User: What surface of the target does this binder cover?

Advisor: The target is the prevent-host-death protein from an unclassified Aurantimicrobium. The binder, an 87-residue helical miniprotein, covers a mostly helical surface where charged side chains mix with small and greasy ones, along with part of the C-terminal tail. The structures and binding effects discussed here are all computed, and none is measured.

User: These are the starting sequences.

Target: MSVTLERKVFQSSELSRQPLPVFEAATVEPVEITRRDDDTLVLMSKRENDARDRLLELAAQIIAITVEDDPRPLGERCADVFNWMWALDAVDREQCALDLIRASRASFATKKAYLAMTELASWQATAAALADDLSNEPIQWHDINEPVEKP

Binder: SSLVEVLDEIARRLEALGVSEDVQAEFASYKREIEEAIARGDPERKRYYLVRAVKHLNKVFAELDPEDPANFQKRLLSREGVKGLLQ

Here is the predicted structure of the unmutated complex.
């Protein structure tokens, strides 16, 4: 059973007269823009739209994996598609696969794509750290309040 | 410094960042398991929970800056520091 989510609604005239409140709302979550004689539009951040596209792609890949007649553990089957998972050991590959499935289900149930996308980003970053040629360099602590420069 | 000291500092920094109590409690549970594994001399269990602790931190960073999770990872601990925890 899925949760029905309500969106904030603005009229196109509101967007024309006072765009900033509409943009601020749309940055937080998708909003609806009603038009007098045309279909209602949805306005959302590019980040939200890209996350939704990524969620659909992930879900399609998971479906393709799970419907195959393959007796191997789920983690191995997923790693053949998401090759970065091979940096994980067998126990971690299986947990990663389960986490991605559960987060995807949560994303579809709540319509919050970020639930699945943050889980994916988390495991990818962990796998990358395991894959890198590691060294015994000292721990470097950052100032929590200082902005980090882009690479 | 010891792994335990690093984990203690991470816990303090998570609190300073103002992450939720649930996030702090989950990290604390992994930290306890790592400490117990060290006391028992169980390197497989230590690595198991260390990976989970690192994965948890990466999720925290992704949630704090969904546009650039690596940017928030740098605000707490360098990428080289995270790799060092996995050694």
């Amino acid at each position: 059973m899925s949760v029905t989510l309500e969106r904030k609604v603005f009229q196109s005239s509101e967007l024309s007269r006072q765009p900033l409140p509409v943009f601020e709302a749309a940055t937080v979550e998708p909003v609806e823009i009603t038009r007098r004689d045309d279909d209602t539009l949805v306005l959302m951040s590019k980040r939200e739209n890209d996350a939704r596209d990524r969620l659909l792609e992930l879900a399609a890949q998971i479906i393709a994996i799970t419907v195959e007649d393959d007796p191997r553990p789920l983690g191995e089957r997923c790693a053949d598609v998401f090759n970065w998972m091979w940096a994980l050991d067998a126990v971690d590959r299986e947990q990663c696969a389960l986490d991605l499935i559960r987060a995807s289900r949560a994303s579809f149930a709540t319509k919050k794509a970020y639930l699945a996308m943050t889980e994916l980003a988390s495991w990818q970053a962990t796998a990358a750290a395991l894959a890198d040629d590691l060294s015994n360099e000292p721990i470097q602590w950052h100032d929590i309040n200082e902005p980090v420069e882009k690479p | 410094s010891s792994l335990v000291e690093v984990l203690d500092e991470i816990a303090r920094r998570l609190e300073a960042l103002g992450v939720s109590e649930d996030v702090q409690a989950e990290f604390a549970s992994y930290k306890r398991e790592i400490e117990e594994a060290i006391a028992r001399g169980d390197p497989e269990r230590k690595r198991y929970y260390l990976v989970r602790a690192v994965k948890h931190l990466n999720k925290v960073f992704a949630e704090l800056d969904p546009e650039d999770p690596a940017n928030f990872q740098k605000r707490l601990l360098s990428r080289e520091g995270v790799k060092g925890l996995l050694q």

Each mutant is built on the best design so far, the incumbent, and compared with it. Take E9->K, in the binder's helix 1, where the glutamate has no steady target contact. I claim the mutant binds better. Do you agree?

Advisor: I disagree; it is predicted to bind far worse, with no reliable placement on the target. Lost contacts don't explain that. Reversing the charge may disturb helix 1, which already carries R12 and R13 nearby.

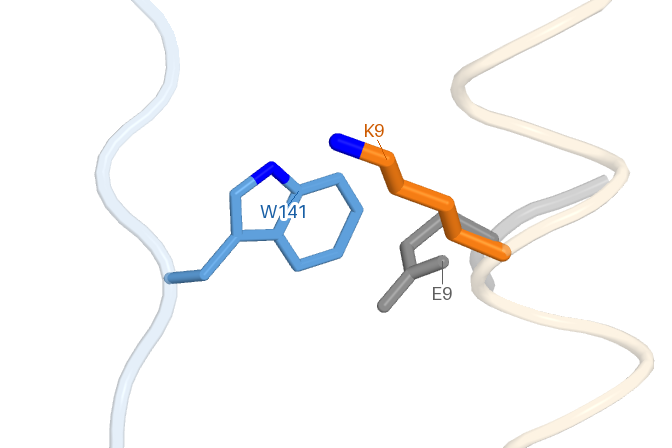
E9->K overlaid on the incumbent's pose near target W141, with the old side chain gray, the new one orange and target residues blue. In every panel, a dashed line is a polar contact in that particular model; the text goes by what most predictions agree on, which may be fewer bonds.

User: Binder R52, in helix 3, forms a salt bridge with target D92. True or false: R52->Q costs some binding.

Advisor: True, and the predicted loss is large. No convincing complex emerges. Neutral glutamine can hydrogen-bond but cannot form a salt bridge, which suggests that this pairing helps anchor the binder.

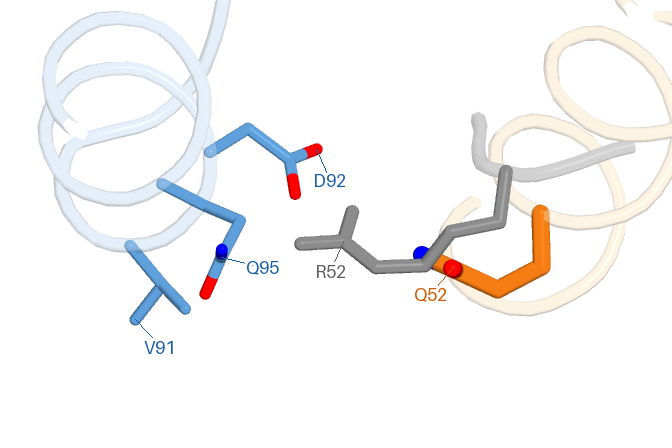
R52->Q beside target V91, D92 and Q95.

User: Binder R75, in helix 4, has no lasting contact with the target. Would the R75->Q mutant outcompete the incumbent?

Advisor: Plausibly not; they look evenly matched in the predictions. The pose shifts, but glutamine finds no steady partner either, so this charge seems dispensable. The starting design stays.

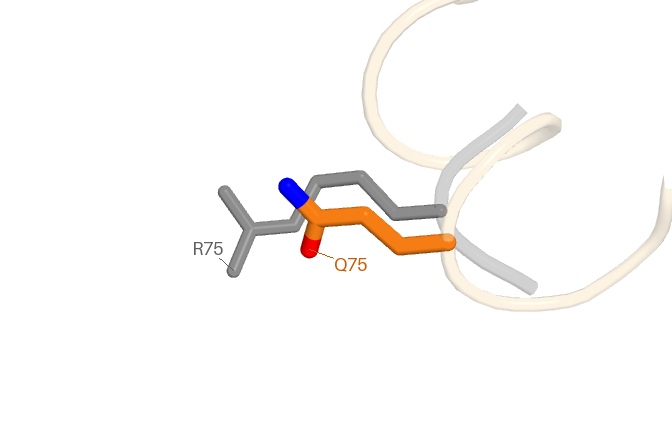
R75->Q with the old binder overlaid on the new pose and no target residue close enough to draw.

User: Back to binder R52 and its bridge to target D92. Is R52->K tolerated without loss of affinity?

Advisor: No, predicted affinity falls sharply, and the binder has no dependable pose. Since lysine and glutamine both fare badly, charge alone seems insufficient. The site probably needs arginine's reach or its flat guanidinium group, which can give a carboxylate two hydrogen bonds.

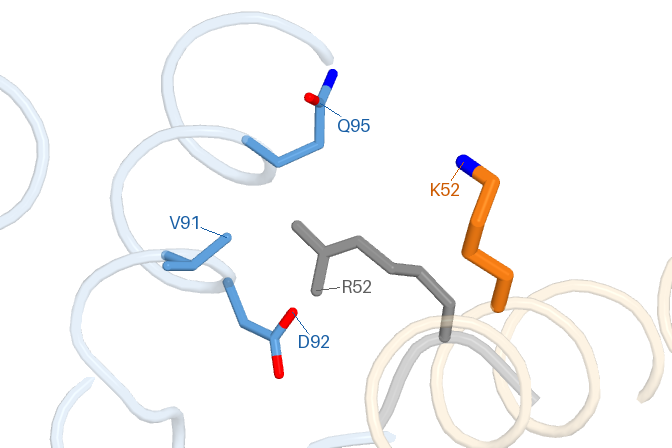
R52->K beside target V91, D92 and Q95.

User: Binder E80, in helix 5, has no regular target partner. Which way, if at all, does E80->Q move binding?

Advisor: Upward: predicted binding improves, and this mutant becomes the incumbent. The pose shifts, and Q80 just grazes target S135 and E137. Such light contact explains little, but removing a negative charge may ease repulsion from the acidic stretch around E137.

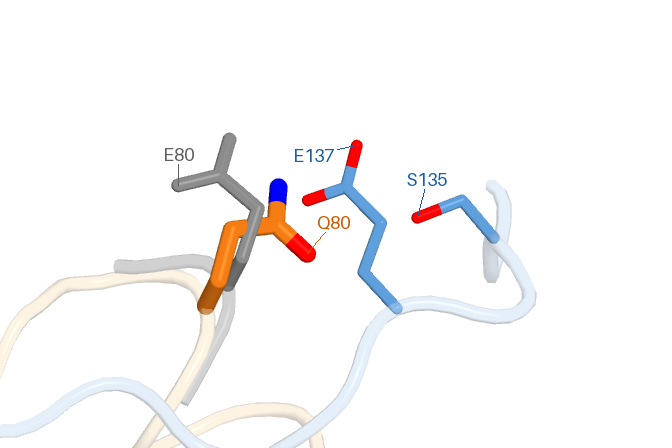
E80->Q near target S135 and E137.

User: Binder L86, also in helix 5, rests against target A129 and L130. My claim is that L86->F makes a better binder. Agree or disagree?

Advisor: Disagree; it is expected to bind worse. Phenylalanine keeps the contact with L130 but loses A129. The rigid ring probably fits this patch less closely than branched leucine does.

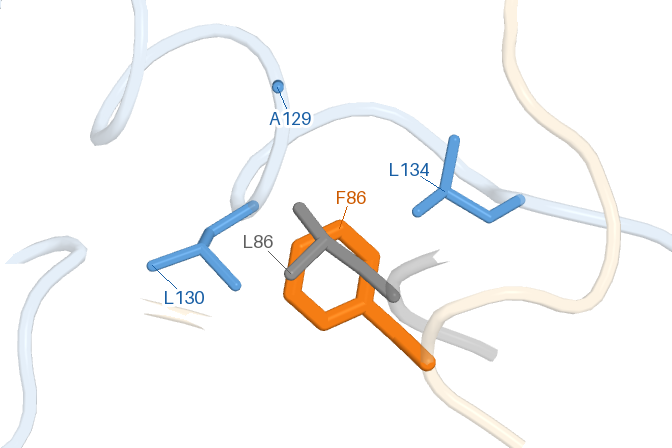
L86->F beside target A129, L130 and L134.

User: Binder P66, at the end of helix 3, makes a backbone hydrogen bond to target R47. True or false: P66->Y gives up some binding.

Advisor: False; it gains predicted binding and takes over as incumbent, carrying Q80 with it. In a shifted pose, Y66 keeps the backbone bond, adds a hydrogen bond to target E48 and lies against target Y114. An aromatic ring with a polar tip seems well suited to this mixed surface.

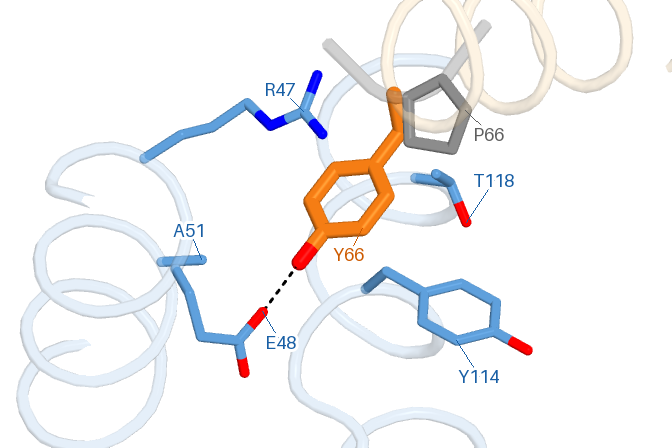
P66->Y among target R47, E48, A51, Y114 and T118.

User: Binder N58, in helix 3, touches target S122 and A125 and hydrogen-bonds to T126. Would N58->F beat the incumbent in competition for the target?

Advisor: Probably not, as the two are modelled about level. The ring spreads across target S122, A125, T126 and A129, but the hydrogen bond goes. Binder K55 and K59 lose their backbone bonds to target S122, while K55 gains a salt bridge with target D99 and binder L76 a backbone bond with target H142. Gains and losses may cancel, and the incumbent keeps N58.

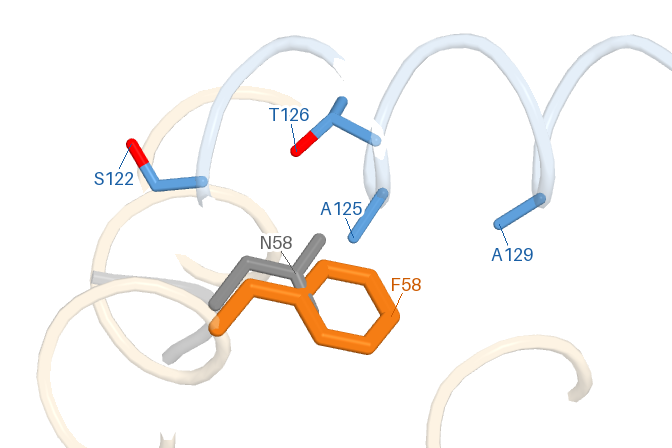
N58->F over target S122, A125, T126 and A129.

User: In the present incumbent, binder E9 leans on target W141. Can it take E9->R with no loss of affinity?

Advisor: No, predicted affinity drops. R9 makes no steady contact, and binder R13 also loses W141, though binder K83 picks up target L134. Both positive replacements at position 9 do harm, so the glutamate may help hold R13 and helix 1 in place against the tryptophan.

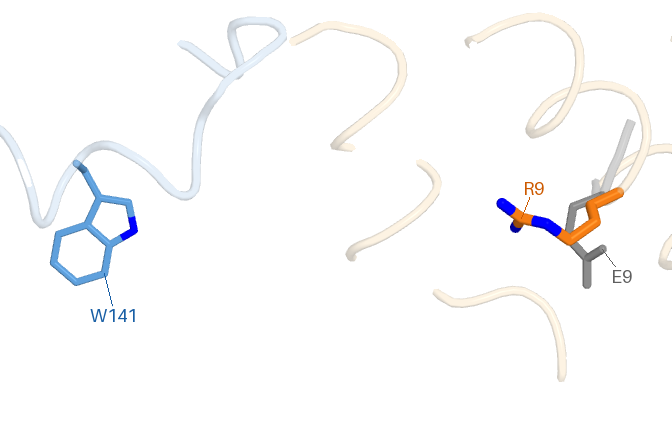
E9->R near target W141.

User: Binder K55, in helix 3, has a salt bridge with target E119, a backbone hydrogen bond to S122 and contacts with W123 and T126. What is the direction of any change with K55->R?

Advisor: No real change is predicted, so lysine stays. The pose shifts and a few contacts appear elsewhere, while R55 keeps the E119 bridge and sits against S122, W123 and T126. Either long, positive side chain appears to serve.

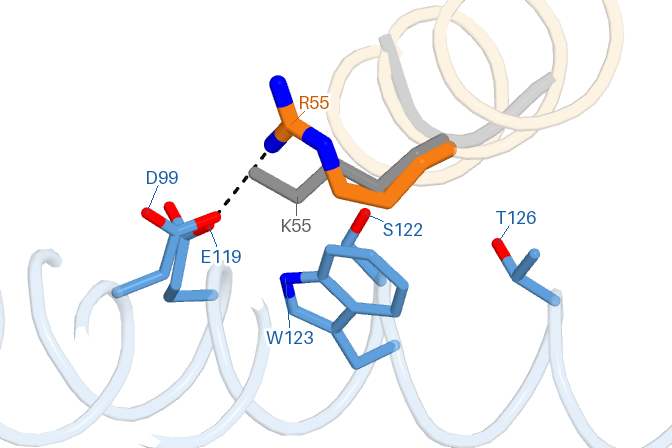
K55->R among target D99, E119, S122, W123 and T126.

User: Binder F72, in helix 4, nestles against target V148, K150 and P151. Suppose I claim that F72->P binds better. Would you agree?

Advisor: I would not; the computed binding is about equal. Proline holds none of those contacts, while binder K55 gains a bridge to target D99. The tip of the target's tail may contribute little, or the new bridge may compensate. The incumbent is unchanged.

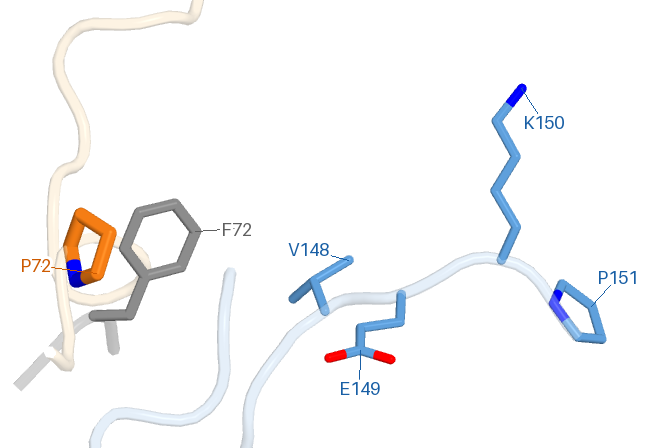
F72->P beside target V148, E149, K150 and P151.

User: Binder Y66 has its backbone bond to target R47, its hydrogen bond to E48 and its contact with Y114. True or false: Y66->E costs binding.

Advisor: True, binding is predicted to weaken. E66 forms a salt bridge with target R47 and still touches Y114, but both hydrogen bonds disappear, and a few new contacts elsewhere don't make up for it. Glutamate offers less packing surface than tyrosine and may be repelled by target E48.

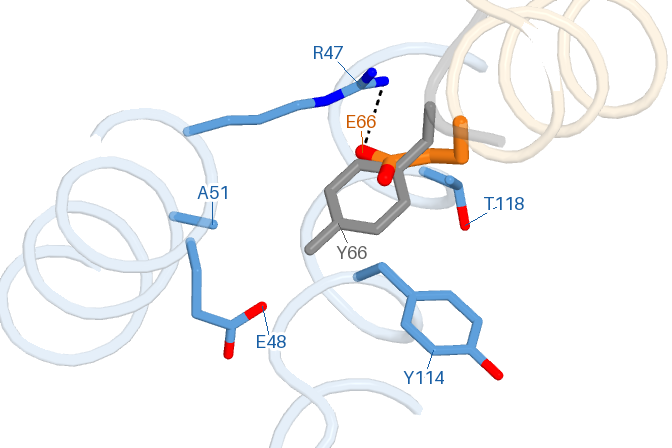
Y66->E among target R47, E48, A51, Y114 and T118.

User: Now consider A39->K, N58->F, E67->R and V82->I together. Binder A39 in helix 2 and E67 in helix 3 have no steady target contacts in the incumbent. N58 meets target S122, A125 and T126, and V82 in helix 5 only brushes target A129. Would this mutant outcompete the incumbent?

Advisor: Yes, the predictions suggest it would, and all four mutations are carried forward. F58 covers target S122, A125, T126 and A129, while K39, R67 and I82 make no steady contact. Binder A16 now reaches target I144 and K55 bridges to target D99, though the backbone bonds to S122 go. N58->F alone made no clear difference, so no single mutation can take the credit. The added positive charge might suit this acidic target.

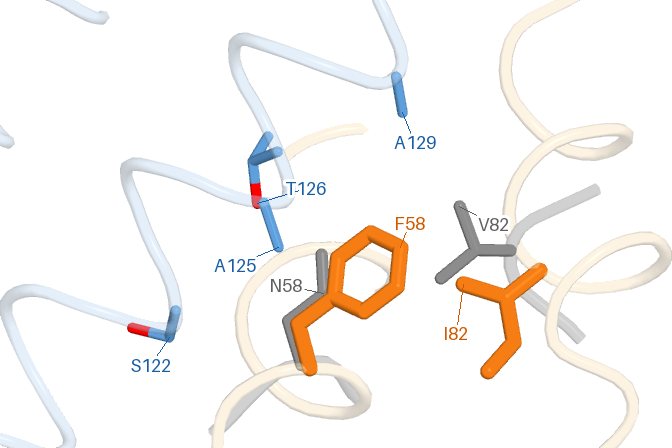
N58->F and V82->I near target S122, A125, T126 and A129.

User: Binder K55 now bridges to both target D99 and E119 and lies against S122, W123 and T126. Is K55->E tolerated with affinity intact?

Advisor: No, the expected loss is severe, and no trustworthy pose remains. A carboxylate here would face two acidic residues, likely turning attraction into repulsion. With arginine accepted earlier, positive charge looks like the key feature.

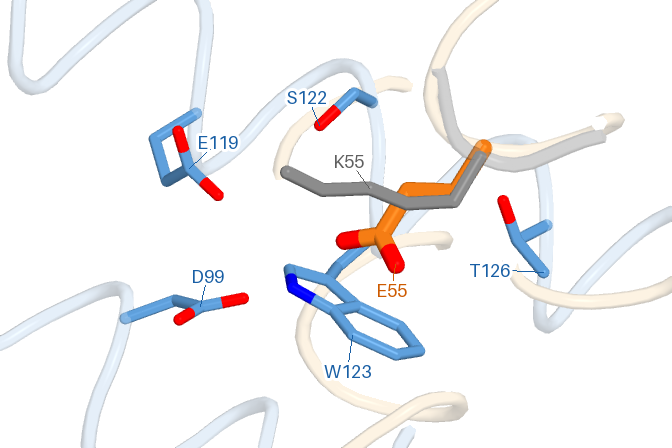
K55->E overlaid on the incumbent's pose among target D99, E119, S122, W123 and T126.

User: Binder L86 still sits on target A129 and L130. Does L86->M send binding up, down or neither?

Advisor: Down: modelled binding deteriorates. Methionine keeps only L130, and farther away the binder's R13 and A16 lose target I144 and its L76 loses target H142. Both methionine and phenylalanine give up A129, so leucine's shape seems to matter beyond its greasiness.

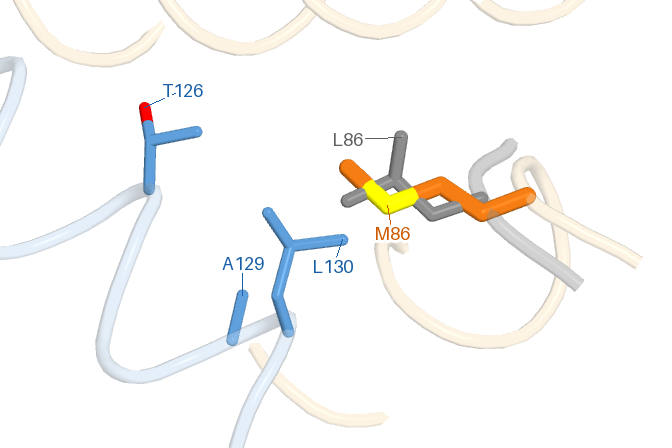
L86->M beside target T126, A129 and L130.

User: Take V51->L, K55->W, Y66->M and P69->N together. In helix 3, binder V51 skims target D92, W123 and T126, K55 holds its two salt bridges, and Y66 engages target R47, E48, A51 and Y114. Binder P69, in the following loop, touches target R47. I claim this mutant is the better binder. Agree or disagree?

Advisor: Disagree; it is predicted to be much worse, with no credible docked arrangement. Tryptophan cannot make K55's salt bridges and methionine lacks Y66's hydroxyl. Either could matter, but the four mutations cannot be judged separately here.

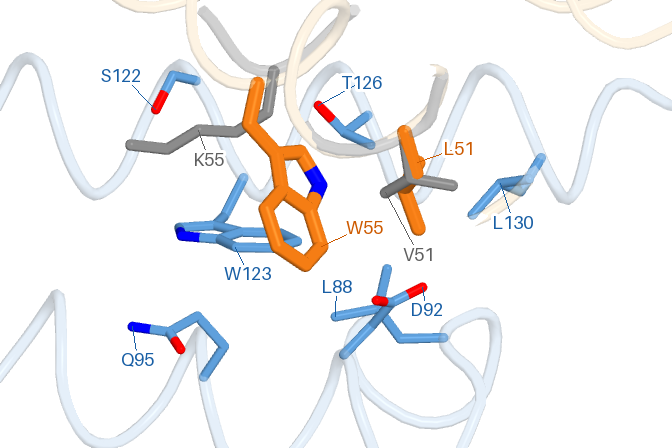
K55->W and V51->L overlaid on the incumbent's pose among target L88, D92, Q95, S122, W123, T126 and L130.

User: Which design comes out best overall?

Advisor: The one carrying A39->K, N58->F, P66->Y, E67->R, E80->Q and V82->I. Its predicted binding is far better than the starting design's, and its interface is modelled with confidence.

Final binder: SSLVEVLDEIARRLEALGVSEDVQAEFASYKREIEEAIKRGDPERKRYYLVRAVKHLFKVFAELDYRDPANFQKRLLSRQGIKGLLQ

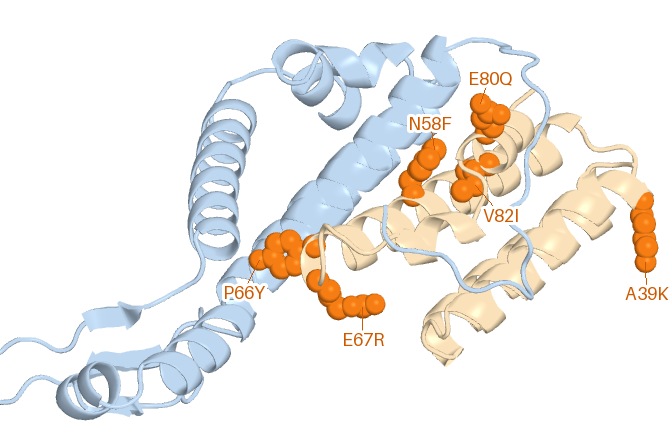
The whole final complex, with the target pale blue, the binder pale orange and side chains that differ from the start as orange spheres.

User: What does this target want from a binder?

Advisor: The predictions favor positive side chains on helix 3 facing the target's acids: arginine specifically at binder position 52 for target D92, and lysine or arginine at 55 for the site between target D99 and E119. Binder R47 and K59 add salt bridges, though neither is mutated here.

Around that core, they favor tyrosine at binder position 66 against target R47, E48 and Y114, and leucine at 86 on target A129 and L130. Glutamate at 9 is preferred beside target W141, and neutral glutamine at 80 near target E137. Position 58 accepts asparagine or phenylalanine, and positions 72 and 75 each tolerate the one replacement tried.

The changes they disfavor are a positive charge at binder position 9, glutamine or even lysine at 52, glutamate at 55 or 66, and phenylalanine or methionine at 86.